Q: What are the target and the starting design, and how do they sit together?

Target, the bacterial flagellar biosynthesis regulatory protein FlaF: MPANPLDAYQEVEKATLTGRELEASVLMRAAMRLAELRNNWDAPGRESELDDALRYNQRIWTVFQAELLDEENPLPEEIKRNLISLSAFVDRRTFDVMAFPDADKLDILISINKNIAAGLRGEAA

Starting minibinder: MLEELLEDLEELFERLIDSVPSPDAKAEAKAVAERFLDEFRELMRKRAASGSGSLFELEDDFHELFRFAIREMRRLAR

Co-folded model of the target and the binder:
């Protein structure tokens, strides 16, 4: 057991929020990688980092999709359908950006991730 | 889900092929697209026959297969 009460509390809080806070954190990380590319489109190494950042983001959404299609998932059905629809859009936009790169196309991917992460943290706008 | 994505991606392949400058390179790009479609059909067939494998793994395999095809076609279009 942790040596002091604050450490014990933090361990419980981390475990309790793992399914939501971890997802929100990885969504934000993916968004920030895309935003860096968006803001530095002509920087050296852009093509390689764009591929990596898009792949990273797409894999997060693929995990989400698998969890949303699990019948045991307690989220309301309307929310599940909306998030599945978003994951499909993320797939389509991801491949379009890979095929025909354009910095402006990243804006919606960044926005989606930020909004969903805020929702997972209870910061709904 | 994967079927709807495939329809959109076939349109994307068509656009990439159209961007390829030479007839020989276009033929190569078309061959890349056909190989992807063959590999996708085989992936779906194996999934149906076995009934195993997670949805994540299926979609991840599909994404990697298509990512490779896009990279090859972009190389040919340069």
């Amino acid at each position: 057991m942790p040596a002091n009460p604050l450490d014990a509390y933090q361990e419980v809080e981390k475990a309790t929020l793992t399914g939501r806070e971890l997802e929100a954190s990885v969504l934000m990380r993916a968004a920030m990688r895309l935003a860096e590319l968006r803001n530095n489109w002509d920087a050296p190494g852009r093509e390689s980092e764009l591929d990596d950042a898009l792949r990273y983001n797409q894999r997060i959404w693929t995990v989400f999709q698998a969890e949303l299609l699990d019948e045991e998932n307690p989220l309301p059905e309307e929310i599940k359908r909306n998030l599945i629809s978003l994951s499909a859009f993320v797939d389509r936009r991801t491949f379009d950006v890979m095929a025909f790169p354009d910095a402006d196309k990243l804006d919606i991917l960044i926005s989606i991730n930020k909004n969903i992460a805020a929702g997972l943290r209870g910061e709904a706008a | 889900m994967l079927e709807e994505l495939l329809e959109d991606l076939e349109e994307l392949f068509e656009r990439l092929i159209d961007s390829v400058p030479s007839p020989d390179a276009k033929a190569e790009a078309k061959a890349v697209a056909e190989r992807f479609l063959d590999e996708f059909r085989e992936l779906m067939r194996k999934r149906a026959a076995s009934g195993s494998g997670s949805l994540f793994e299926l979609e991840d395999d599909f994404h990697e297969l298509f990512r490779f095809a896009i990279r090859e076609m972009r190389r040919l279009a340069r």

A: All structures and outcomes here are computed predictions, with no experiment to confirm them. On the binder's first helix, L9, L12 and L16 cover a hydrophobic patch formed by target F95, A99 and F100. The third helix runs from target L69, past F95, to a charged stretch including target R55, D51 and E47.

Q: In round one, where does M1->F land relative to the starting design?

A: Far below it, as predicted. Binder M1 only grazes target Q65, I84 and A88, yet the bulkier variant cannot be placed reliably. Such light contacts don't explain the drop.

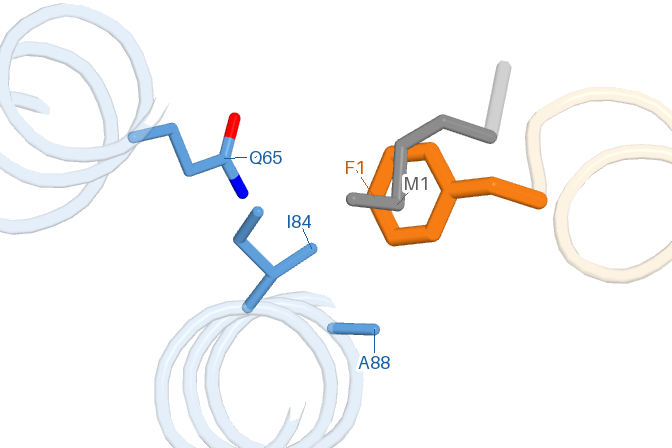
M1->F near target Q65, I84 and A88, with the old side chain gray, the new one orange and target residues blue. Dashes in these pictures mark polar contacts in a single prediction; the discussion ignores those that don't recur across predictions.

Q: Do D8->V, R74->I and R78->N together strengthen, weaken or preserve binding?

A: They weaken it greatly, by this prediction. Binder D8 pairs with target R92, and binder R74 and R78 with target E47. Neutral replacements cannot form those salt bridges, which may be why no dependable pose emerges.

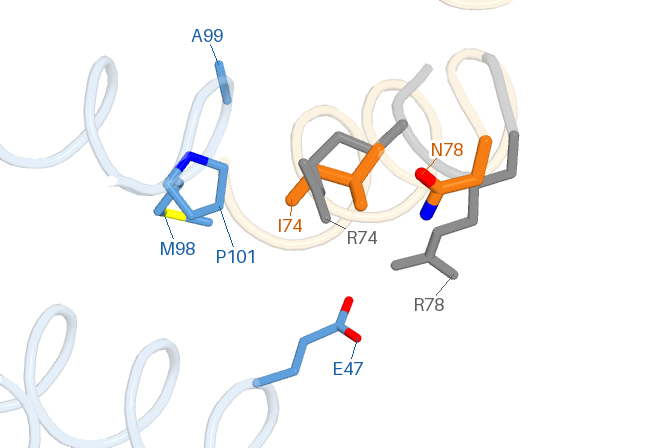
R74->I and R78->N, laid onto the earlier pose, near target E47, A99 and P101.

Q: How should E28->R rank against the best design so far?

A: About level in predicted binding, so it isn't kept. Neither side chain at this second-helix position makes steady contact with the target.

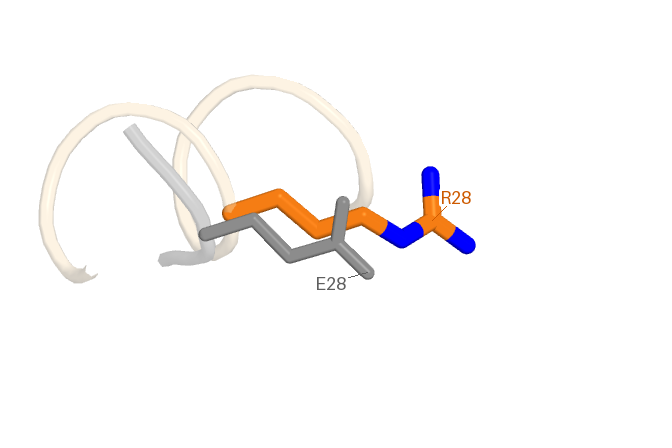
E28->R, with no target residue close enough to draw.

Q: Is it correct that S52->G, E64->D and R74->K together outperform the starting design?

A: No, they are predicted to underperform. Binder position 52 stays off the interface, and D64 keeps the salt bridge to target R55 but no longer rests against it. Binder K74 trades contacts with target E47 and P101 for M98, while binder E59 gains target T62. Shorter side chains may reach less well, though no mutation is isolated.

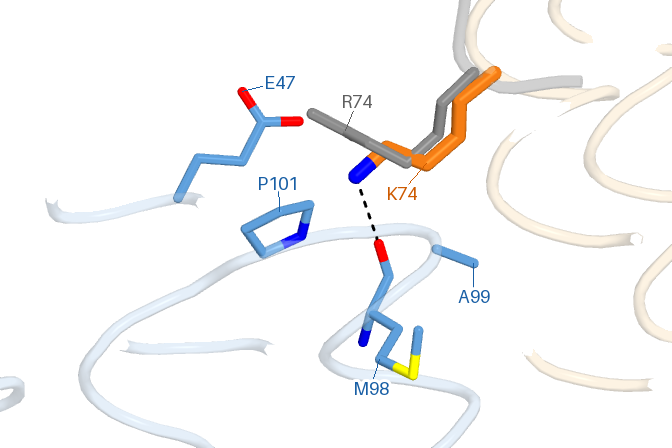
R74->K near target E47, M98, A99 and P101.

Q: How do L12->I, F56->W and I70->F look for binding?

A: Very poor: predicted binding collapses, leaving no trustworthy pose. Binder L12 and I70 both lie against target F95 and A99, and binder F56 against target T62 and V63. The replacements are still hydrophobic, so shape or size may be the trouble.

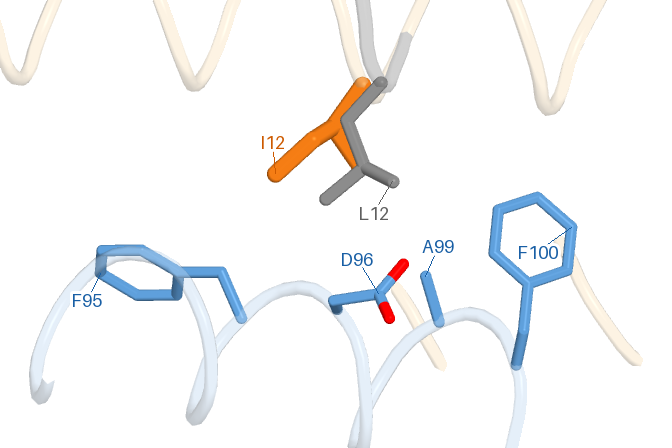
L12->I near target F95, D96, A99 and F100.

Q: Where does the variant with D8->N, L55->V and F56->Y land?

A: Far below the starting design in the prediction, with its placement uncertain. It removes the charge facing target R92, shortens the side chain touching target L69, and adds a hydroxyl to the ring on target T62 and V63. Any of these could contribute.

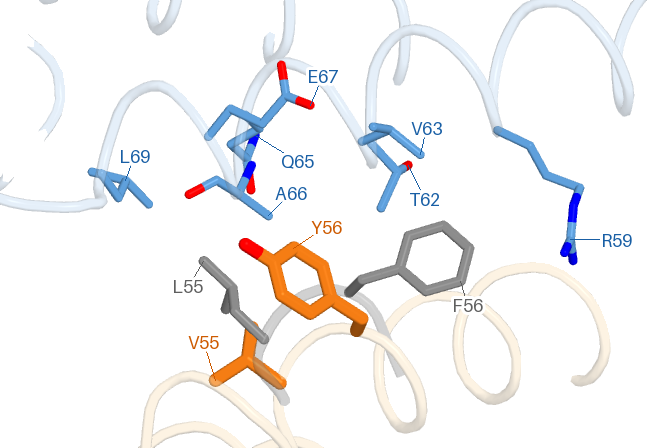
F56->Y and L55->V, laid onto the earlier pose, near target T62, V63 and L69.

Q: What is your best estimate for R15->Q, H63->R and I70->V?

A: Much weaker predicted binding, with no settled pose. Originally, binder R15 pairs with target D96, binder H63 hydrogen-bonds to target D91, and binder I70 touches target F95, M98 and A99. All three sites change at once, so the cause stays open.

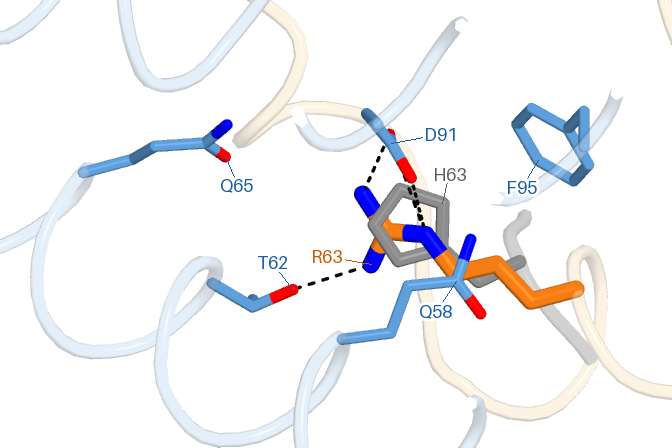
H63->R near target Q58, D91 and F95.

Q: How should the round with E59->L, F66->L and R74->K rank?

A: Above the starting design in predicted binding, so all three carry forward. Binder E59 sits near the like-charged target D91, whereas L59 nestles against target T62 and Q65. Binder L66 retains contact with target F95, and binder K74 again trades target E47 and P101 for M98. Binder L55 also gains target A66, and binder H63 a hydrogen bond to target T62. Relieving charge repulsion plausibly helps, but that mutation isn't tested alone.

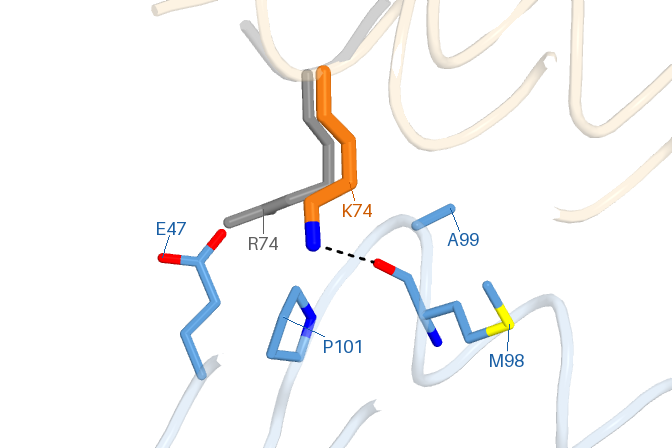
R74->K near target E47, M98, A99 and P101.

Q: Does F56->L outperform this new best design?

A: No, it is predicted to underperform. Both side chains touch target T62 and V63, so the contacts don't explain it. The ring may cover that surface more fully.

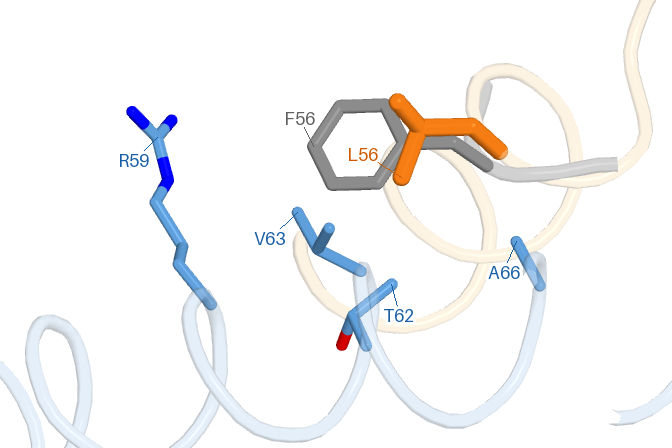
F56->L near target R59, T62, V63 and A66.

Q: How does L9->M look for binding?

A: Promising: predicted binding improves, and the mutation is kept. In the best design going into this round, binder L9 has no steady target contact. M9 reaches target F95, perhaps because methionine is longer and more flexible, and binder L12 regains target D96.

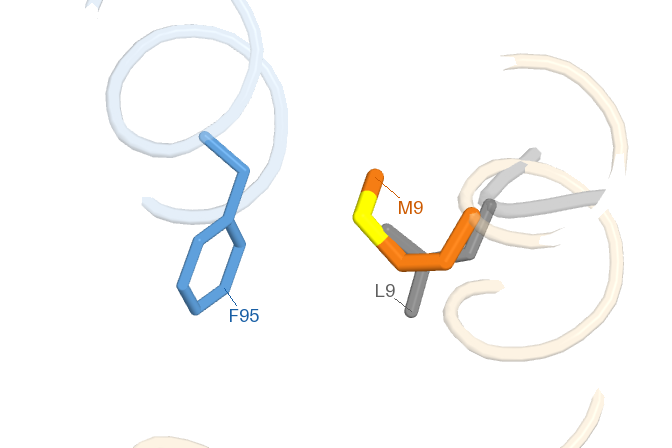
L9->M near target F95.

Q: Where does L66->F land relative to the best design so far, now carrying M9?

A: Below it, by prediction. Either residue touches target F95, but with the ring restored, binder L5 loses target D91, and binder R71 and K74 lose the salt bridges they now make to target D51 and E47. The extra bulk may shift how the helices sit.

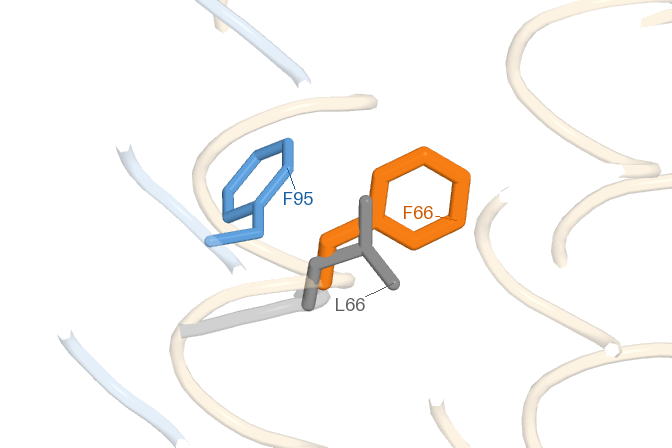
L66->F near target F95.

Q: Would S19->T, H63->F and L66->F strengthen, weaken or preserve binding?

A: Weaken it, by this computed estimate. Binder T19 newly brushes target F100, binder F66 stays on target F95, and binder L12 loses target D96. Binder F63 occupies the histidine's site without its hydrogen bonds to target T62 and D91. That loss may matter, although L66->F is already unfavorable alone.

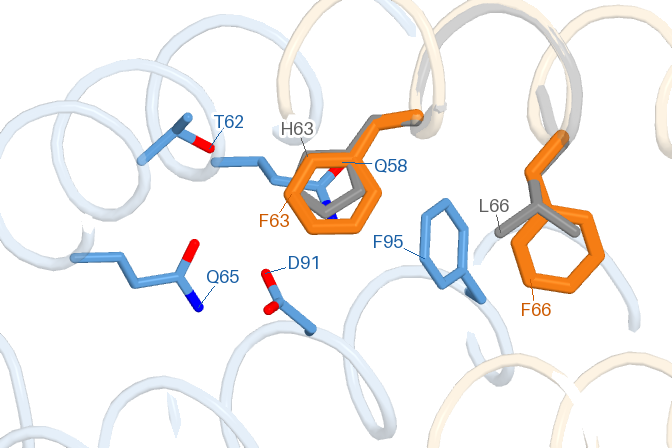
H63->F and L66->F near target Q58, T62, D91 and F95.

Q: How should F56->L, H63->F and E64->D rank together?

A: Far below the best design so far, as modelled. Binder L56 keeps its partners, but F63 lacks the hydrogen bonds and D64 loses the salt bridge to target R55. Binder L12 and L55 lose target D96 and A66 respectively, while binder M1 gains target Q65. Several costs probably add up.

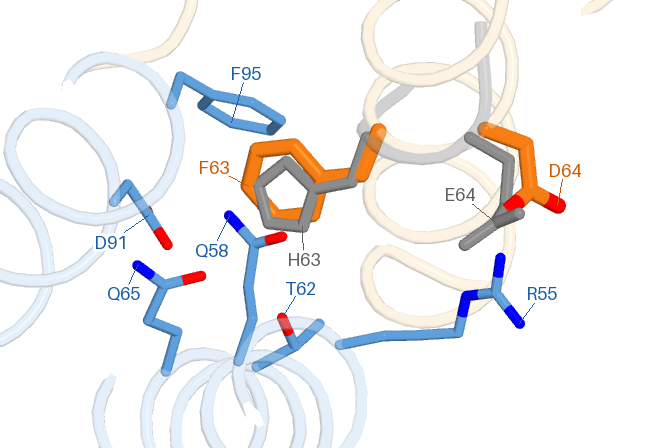
H63->F and E64->D near target R55, T62, D91 and F95.

Q: Is it correct that H63->F alone outperforms the best design so far?

A: No, its predicted binding is weaker. The new ring touches target Q58, D91 and F95 but cannot hydrogen-bond to T62 or D91, suggesting this site needs polarity as well as bulk. Binder M1 gains target Q65, while binder L12 and R71 lose target D96 and D51.

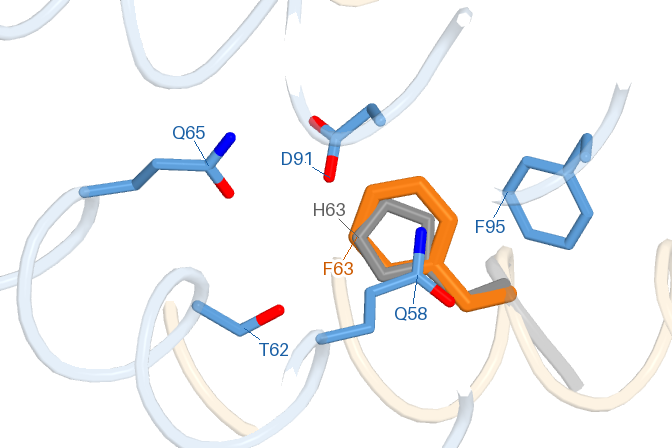
H63->F near target Q58, T62, D91 and F95.

Q: How does R15->K look?

A: Unremarkable, with predicted binding about unchanged, so R15 stays. Binder K15 still lies against target F100 but lacks the salt bridge to target D96, and binder K74 loses its bridge to target E47. Those pairings appear dispensable here.

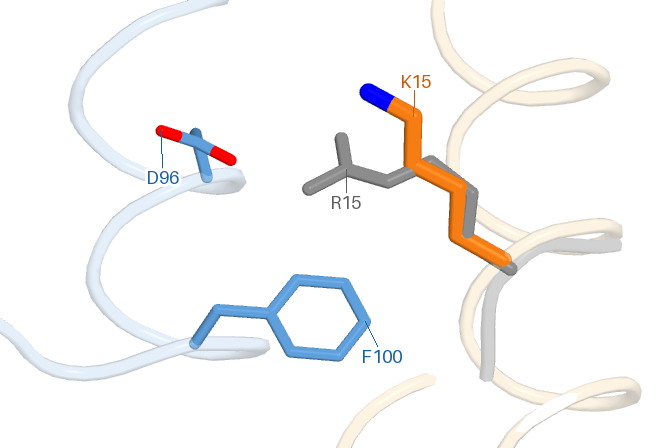
R15->K near target D96 and F100.

Q: Where does I70->E land?

A: Far below the best design so far in the prediction, with no reliable placement. Binder I70 sits among target F95, M98 and A99, and burying a charge on that nonpolar surface is probably costly.

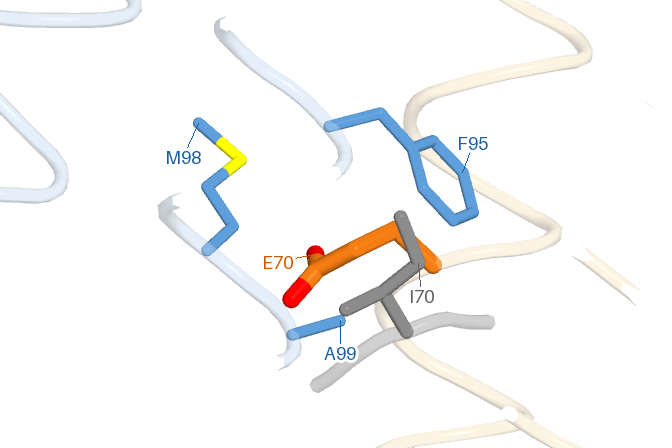
I70->E near target F95, M98 and A99.

Q: Which design is best overall?

A: The one carrying L9->M, E59->L, F66->L and R74->K. It is predicted to bind far better than the start, with a confidently modelled interface.

Its sequence: MLEELLEDMEELFERLIDSVPSPDAKAEAKAVAERFLDEFRELMRKRAASGSGSLFELLDDFHELLRFAIREMKRLAR

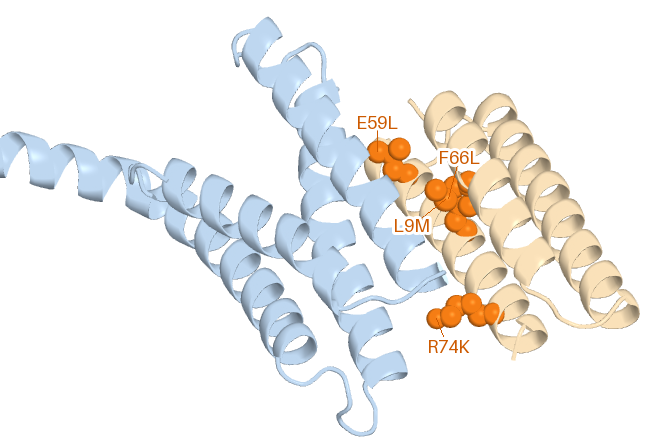
The final complex, with the target pale blue, the binder pale orange and side chains that differ from the start as orange spheres.

Q: What does this target want from a binder?

A: The predictions favor well-fitted hydrophobic side chains around target F95, M98, A99 and F100, supplied by binder M9, L12, L16, L66 and I70. Size matters by position: methionine beats leucine at binder 9, leucine beats phenylalanine at 66, and phenylalanine beats leucine at 56, over target T62 and V63.

They also favor a hydrogen-bonding histidine at binder 63 and, less certainly, a nonpolar residue at 59 in place of an acid near target D91. Salt bridges to target R92, R59, R55, D51 and E47 border this core, though not every pairing seems essential. The predictions argue against an acid at binder 70, phenylalanine at 1 or 63, and removing several bordering charges at once.